Target, a putative bacterial phospholipase: MTSSAEDPSTTPWGTSDSPLDCPDVAIVFEGGGMRNSYTVGAVQALIDHKVNPGWVGGISAGTTHVVNFLIKNRTRAKASFVDFVEDPRFGGWKTFAKGKGYFNTEFIYTESVMPGEIAEMDFDAFMKSSPEFAIGALRADTGDMTWWRRDDVQTLEQLSAYTRASSTIPFFMPVTHVDGHDYYDGAMGPTGGFAYDAAIEDGYSKFLFILTRPKSFRREPMSQARLIRSYFRKQPAVAEAILQRAEHYNRSKEKIAQWEKEGRAMVFYPDQMPVHNKERNVEKLQKSYEMGVDQVVREWPRWEEFLRG

Starting minibinder, 75 residues: DDDDEAEEELLSKLFEFVENDDDEEAIKKRADIVIDFIDDFDDDDDREFYRQILQLFLIRLFELQDDDDDDDDDD

The predicted pose of the binder on its target:
């Protein structure tokens, strides 16, 4: 599946004849599983308007947006969060019972992305892309974040493994082993799921945030501490990361709001979130996508003004 | 083998029961019983099947919490 041959002039926001170069901007994609169906339109608009940022980054499902943006594949961006969920290899109770996870990460991230498969990823296009990037995952042994960057990626297999590691949701998916270490989803890290720390480390102070929850949304603390600590008895850093996520997430939301006030950030906040993170109903996901597209159409002039500086 | 198939069948039946259980507090009580039972095991291999049961409870509890959060987004 590739979309480089599609004619974006038939899109609701049109196309640009010239690039929009914004080398001082970092684009940060939030994850959220299938909630990212709402933000597909943002990726498509950035592709169609030829936006050239200095940096893109993501955690969890946000890494799928990073890849699809960098390879300029607007069709894969949609299919990743709308169309592929109908494939029975995606997961369920049977894959859970076999130890492959409630979501089948071997299929989703490794098998399906190979040449000739349903979610084929154009690795040559990825390597030829110019923005810097970061993909983040949580070390299971320490609870520290690992950020993989462009110099870390020389093969499709490495990129696949890093996006898989970043997207390994505790309980739903088996731990991901890569480069000699075990990893879980980067959403458990100190920002609660936002890649802005890596962007700041790389020298960026101007952000376009593509978020998957409304502006007012805040996370509640987990009440299942005993159960989480028992399940992760051998990896207590993971248990503590899970238990701290609400606080970390809510703190990041305050930081992002402050940067927005300062003019350092432009933030896409979904007006509402019509699907949960594990949504499997294609018609609901299609509707979520269409709602997100409509919102991007309304907001695009503000994004363009921000990106142009 | 035959043991793996029996375990898969049992887990499938437990999954069906748990996925239809909306009583969050009852699920927590069942999880506490399993925790107390397996806390005496010395070996992770001996514990693995019961950890899958805890995992199933955790998945359901996270689903119930996430559904509640999504319902509040309607204005």
């Amino acid at each position: 599946m590739t979309s480089s041959a599609e004619d974006p002039s038939t899109t609701p926001w049109g196309t640009s004849d010239s690039p929009l170069d914004c080398p001082d901007v970092a684009i940060v994609f939030e994850g959220g599983g299938m909630r990212n169906s709402y933000t597909v339109g943002a990726v498509q608009a950035l592709i169609d308007h030829k936006v050239n940022p200095g940096w893109v980054g993501g955690i969890s499902a946000g890494t799928t947006h990073v890849v699809n943006f960098l390879i300029k594949n607007r069709t894969r961006a949609k299919a990743s969060f709308v169309d592929f969920v109908e494939d029975p290899r995606f997961g369920g109770w049977k894959t859970f019972a076999k130890g492959k996870g409630y979501f089948n990460t071997e299929f989703i991230y490794t098998e399906s992305v190979m040449p000739g498969e349903i979610a084929e990823m154009d690795f040559d296009a990825f390597m030829k892309s110019s923005p810097e990037f970061a993909i983040g995952a949580l070390r299971a042994d320490t609870g520290d974040m690992t950020w993989w960057r462009r110099d870390d990626v020389q093969t499709l297999e490495q990129l696949s493994a890093y996006t898989r590691a970043s997207s390994t949701i505790p309980f739903f998916m088996p731990v991901t082993h890569v480069d000699g270490h075990d990893y879980y989803d980067g959403a458990m890290g100190p920002t609660g799921g936002f890649a802005y720390d890596a962007a700041i480390e790389d020298g960026y102070s101007k952000f376009l945030f593509i978020l998957t929850r409304p502006k007012s949304f805040r996370r509640e603390p987990m009440s299942q501490a005993r159960l989480i600590r028992s399940y992760f008895r051998k990896q207590p850093a993971v248990a503590e990361a899970i238990l701290q996520r609400a606080e970390h997430y809510n703190r990041s939301k305050e930081k992002i709001a402050q940067w927005e006030k300062e003019g350092r950030a432009m933030v896409f906040y979904p007006d509402q979130m019509p699907v949960h993170n594990k949504e499997r109903n294609v018609e609901k996901l299609q509707k979520s996508y269409e709602m997100g597209v409509d919102q991007v159409v309304r907001e695009w002039p503000r994004w363009e003004e921000f990106l142009r500086g | 083998d035959d043991d793996d198939e029996a375990e898969e069948e049992l887990l499938s039946k437990l999954f069906e029961f748990v996925e239809n259980d909306d009583d969050e507090e009852a699920i927590k009580k069942r999880a506490d019983i399993v925790i107390d039972f397996i806390d005496d095991f010395d070996d992770d291999d001996d514990r693995e099947f019961y950890r899958q049961i805890l995992q199933l409870f955790l998945i359901r509890l996270f689903e119930l919490q996430d559904d509640d959060d999504d319902d509040d987004d309607d204005d």

The binder's third helix lies across target Phe96, Phe171, Phe172, Met222, Leu227 and Tyr231. Its first helix meets target Trp93, its second runs past target Arg226, and its acidic tail reaches target Arg213. Below, residues belong to the binder unless marked as the target's. Nothing here has been made or assayed, so structures and outcomes alike are predictions.

The first step, Gln52 to Leu, Leu54 to Met, Gln55 to His and Leu56 to Phe, is predicted to be severely damaging. Within this third-helix cluster, His55 keeps the glutamine's contacts and adds a hydrogen bond to target Tyr231, which Met54 also reaches. Ile35 loses target Ser230, but that hardly explains so large a drop.

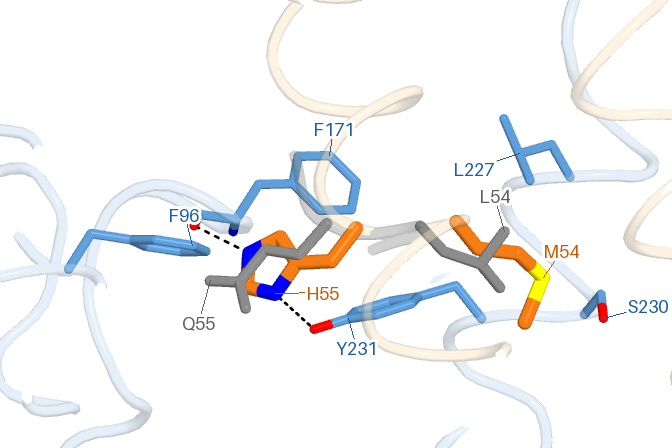
Gln55 to His and Leu54 to Met near target Phe171 and Tyr231, with old side chains gray, new ones orange and target residues blue. The close-ups each come from a single predicted structure, whose polar contacts are dashed; the description keeps to bonds found in a majority of the models.

Arg47 to Gln, Arg51 to His and Leu54 to Met are predicted to be damaging together. Loop residue 47 trades a like-charge approach to target Arg233 for a hydrogen bond, but His51 lacks the arginine's bond to the backbone of target Tyr231. That loss may outweigh the relief.

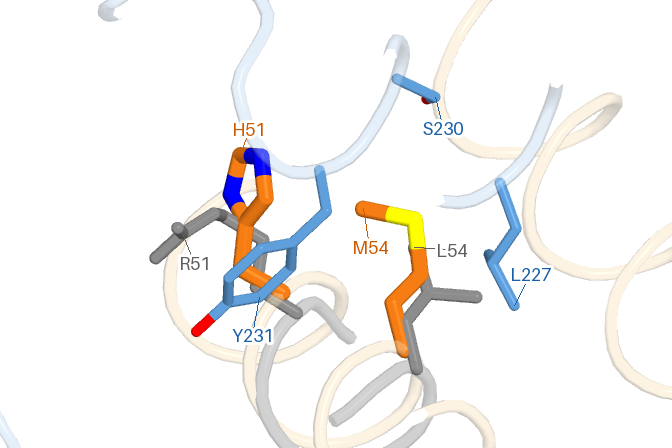
Leu54 to Met and Arg51 to His beside target Leu227, Ser230 and Tyr231.

Ser12 to Lys, Glu24 to Tyr and Asp69 to Glu are predicted to be advantageous, and all enter the parent sequence. Tyr24, in the second helix, hydrogen-bonds to target Ser223 and Gln224, where glutamate had no lasting partner and Lys28 now lets go. The longer Glu69 adds a salt bridge to target Arg219 and a bond to the backbone of target Glu220. Lys12 stays against target Trp93. Extra reach is a plausible shared benefit.

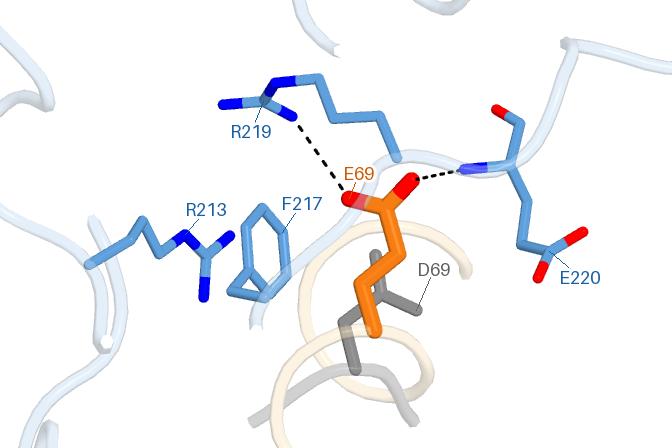
Asp69 to Glu among target Arg213, Phe217, Arg219 and Glu220.

Next come Asp39 to Leu, Arg51 to Gln and Ile59 to Val, a step predicted to be damaging. Val59 retains the isoleucine's aromatic neighbours, but Gln51 loses the bond to the backbone of target Tyr231. Leu39 only grazes target Arg226, and removing an acid near that arginine may also cost something.

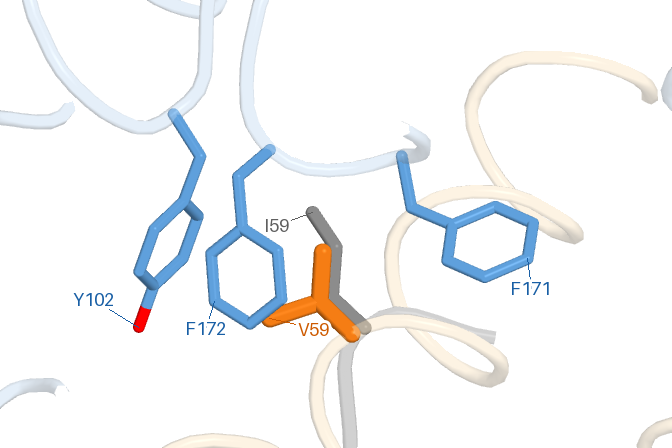
Ile59 to Val against target Tyr102, Phe171 and Phe172.

Combining Phe15 to Asn, Ile35 to Tyr and Gln55 to Val is predicted to be severely damaging. The binder cannot be placed reliably, so only the old contacts offer clues. Phe15 covered target Trp93, Phe96 and Tyr102, Ile35 sat against target Leu227, and Gln55 bonded to the backbone of target Phe171. Disturbing all three helices at once may be too much.

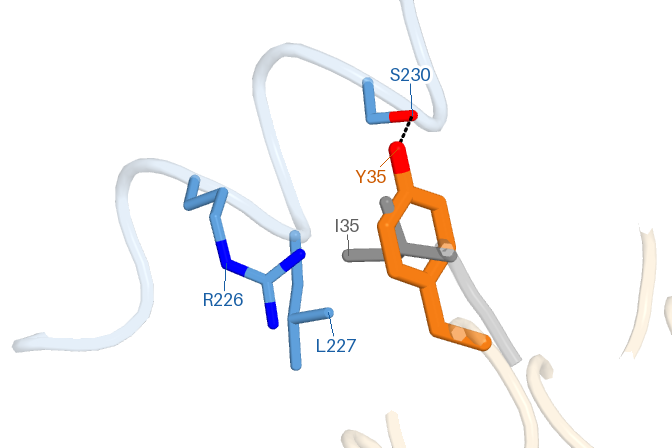
Ile35 to Tyr beside target Arg226, Leu227 and Ser230.

Lys28 to Arg, Leu56 to Gln and Glu63 to Gly are predicted to be very damaging, leaving no trustworthy arrangement of the complex. In the parent sequence, Leu56 touches target Phe96, and Glu63 touches target Phe172 and Lys278. Glutamine probably suits an aromatic surface less well, while glycine removes a side chain and tends to loosen helices.

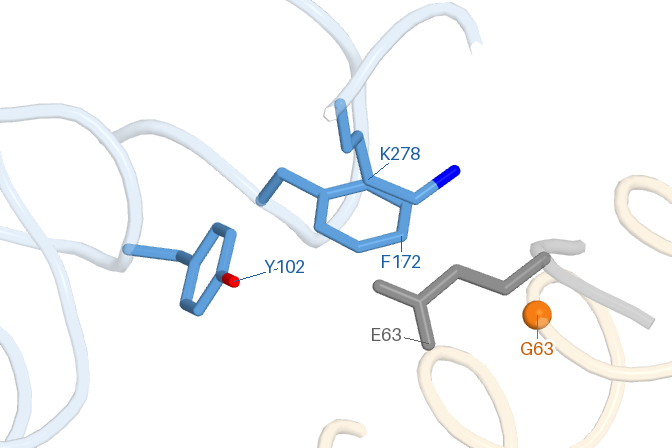
Glu63 to Gly near target Tyr102, Phe172 and Lys278.

With Ile35 to Leu, Leu54 to Lys and Gln65 to His, the step is predicted to be advantageous and is carried forward. Leu35 keeps the same partners. Lys54 still lies along target Leu227 and Tyr231 but adds a hydrogen bond to target Ser230, which suggests a good match for its greasy stem and polar tip. His65 gives up a backbone bond to target Pro221 and rests against target Glu220 and Met222.

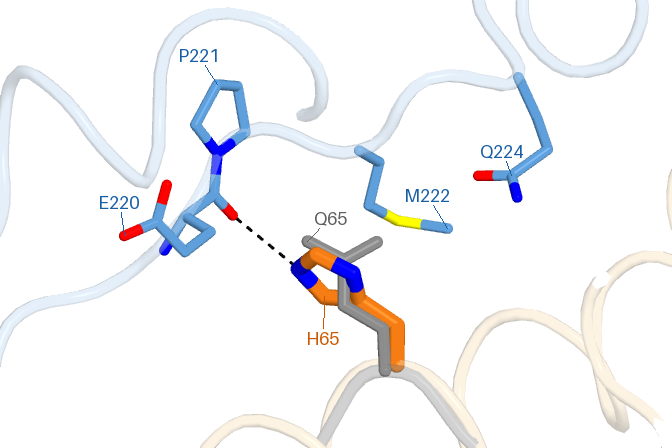
Gln65 to His alongside target Glu220, Pro221 and Met222.

Lys12 to Glu, Phe15 to Asn and Ile59 to Gln are predicted to be damaging. Glu12 still meets target Trp93, but that tryptophan is all Asn15 retains of the phenylalanine's broad footprint. Gln59 gains a bond to the backbone of target Phe171 and loses target Tyr102. The likely problem is poorer coverage of the aromatic patch.

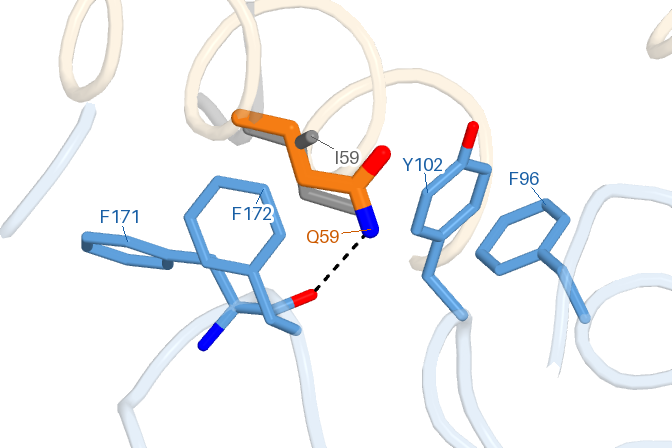
Ile59 to Gln among target Phe96, Tyr102, Phe171 and Phe172.

Phe15 to His, Lys28 to Ser, Arg51 to Gln and Asp67 to Ser are predicted to be advantageous, giving a new parent sequence. His15 keeps a ring against target Trp93 and Tyr102 and hydrogen-bonds to the tyrosine, which may be why it fares differently from asparagine. Ser28 drops the lysine's bond to target Ser223 as Tyr24 regains its own, and position 67 stays peripheral. This time Gln51 preserves the backbone bond to target Tyr231, so its behaviour seems to depend on context.

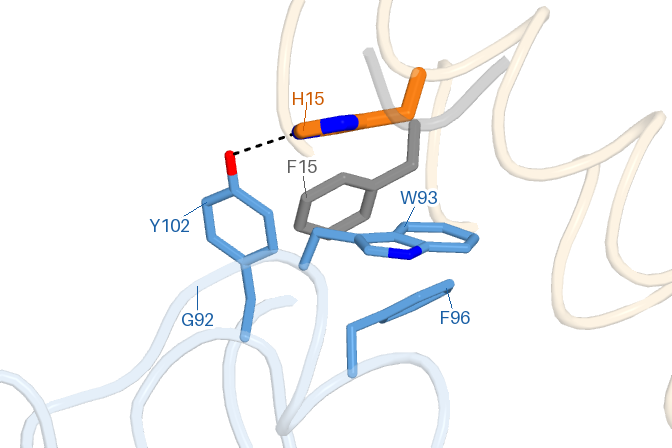
Phe15 to His near target Trp93, Phe96 and Tyr102.

Glu8 to Leu, Ile59 to Val and Asp66 to Glu are predicted to be tolerated, with no real change, and are not kept. Glu66 swaps a salt bridge with target Arg35 for bridges with target Arg213, Arg219 and Arg245, while Leu8 and Val59 keep the existing neighbours. More ion pairs need not mean a better design.

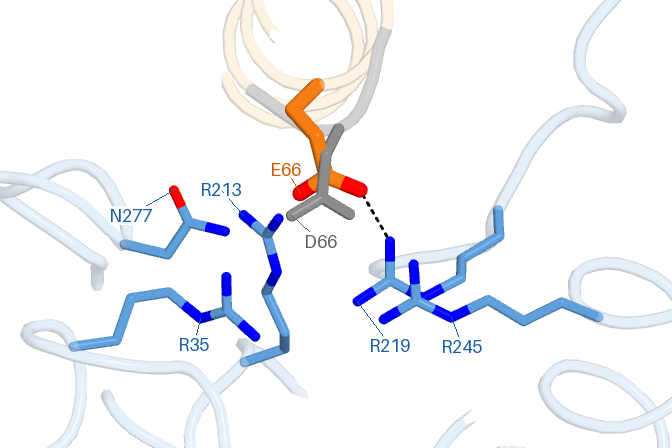
Asp66 to Glu among target Arg35, Arg213, Arg219 and Arg245.

The step made of Glu8 to Leu, Glu25 to Ser and Ser67 to Val is predicted to be neutral, so the parent sequence stands. Leu8 settles onto target Trp93 and Ala97, and Val67 onto target His276, all marginal contacts before. Ser25 stays clear of the target. Added hydrophobic contact at these edges apparently buys little.

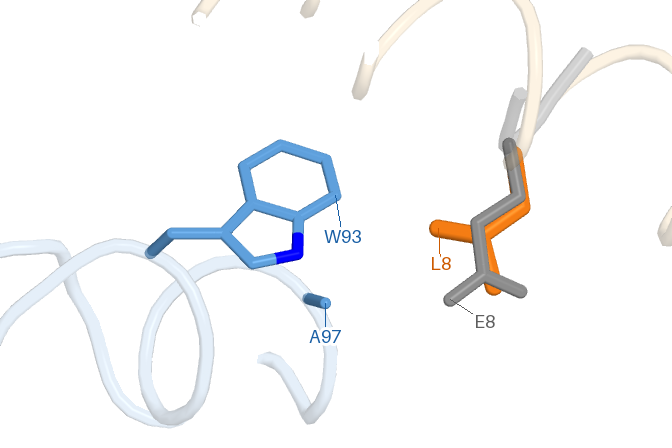
Glu8 to Leu beside target Trp93 and Ala97.

Ala31 to Val, Asp32 to Ala and Glu69 to Leu are predicted to be damaging. Val31 makes firmer contact with target Leu227, but Leu69 exchanges the glutamate's salt bridge, by now with target Arg213, for contact with target His276. Ala32 also removes an acid near target Arg226, so weaker charge complementarity is a reasonable guess.

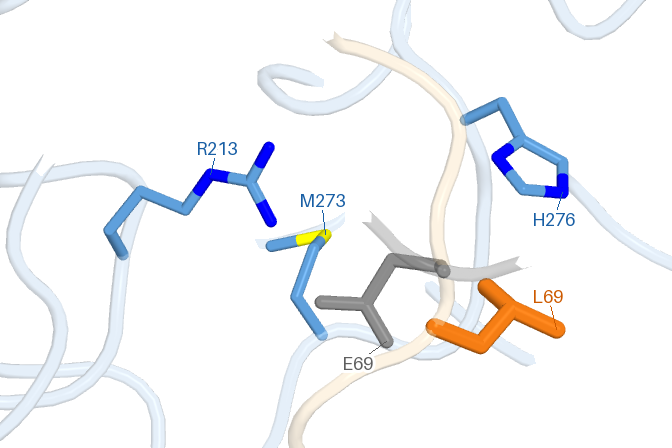
Glu69 to Leu near target Arg213, Met273 and His276.

Taken together, Leu56 to Phe, Ile59 to Leu, Ser67 to Asp and Asp73 to Gly are predicted to be damaging. Phe56 stays on target Phe96, Asp67 meets target His276, and position 73 remains free. Leu59 shifts from target Tyr102 to Phe96, and His15 loses its bond to that tyrosine, which may account for the setback.

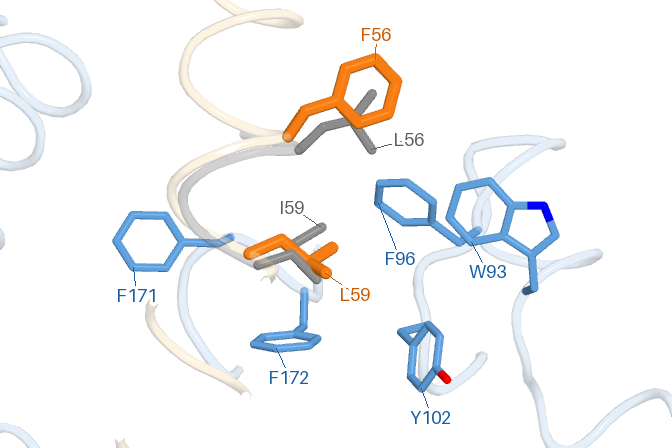
Ile59 to Leu and Leu56 to Phe among target Phe96, Tyr102, Phe171 and Phe172.

Leu11 to Ile, Asp45 to Gly and Lys54 to Leu make a step that is predicted to be damaging. Ile11 moves from target Trp93 to Phe96 and Ala97, and Gly45 gives up only a glancing contact. Leu54 keeps target Tyr231 but loses target Leu227 and the Ser230 hydrogen bond, while Leu58 slips off target Leu227 and Ile228. This fits a useful role for lysine, though no step isolates it.

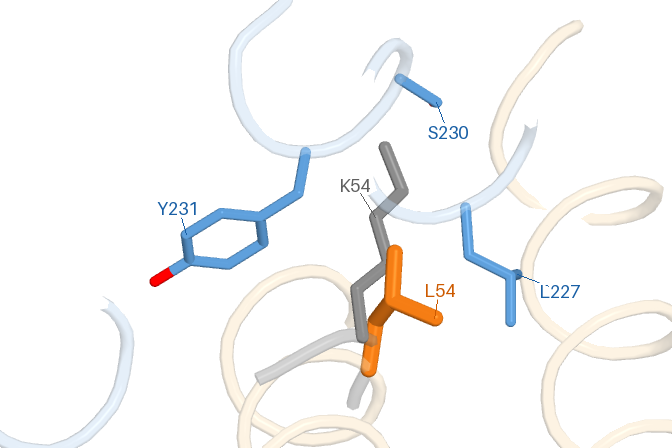
Lys54 to Leu beside target Leu227, Ser230 and Tyr231.

The best design carries the edits of the third, seventh and ninth steps and is predicted to be far better than the start: DDDDEAEEELLKKLHEFVENDDDYEAISKRADIVLDFIDDFDDDDDREFYQQIKQLFLIRLFELHDSDEDDDDDD

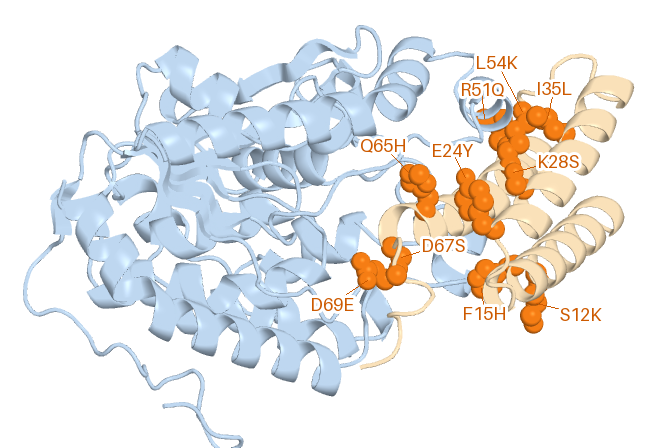
The final complex, with the target pale blue, the binder pale orange and side chains that differ from the start as orange spheres.

The predictions favor a hydrophobic third-helix face, with Leu56, Leu58, Ile59 and Phe62 covering target Phe96, Phe171, Phe172 and Leu227. Around it they favor side chains that both pack and hydrogen-bond: His15 at target Tyr102, Lys54 at target Ser230, and Gln51, Gln55 and His65 at the target backbone. Tyr24 supplies reach toward target Ser223, and acids at 36, 39, 66 and 69 pair with target arginines. Since edits always come in groups, the warnings are tentative: avoid Asn at 15, Tyr at 35, Met at 54, Gly at 63, Leu at 69, and replacing Gln55 or Leu56.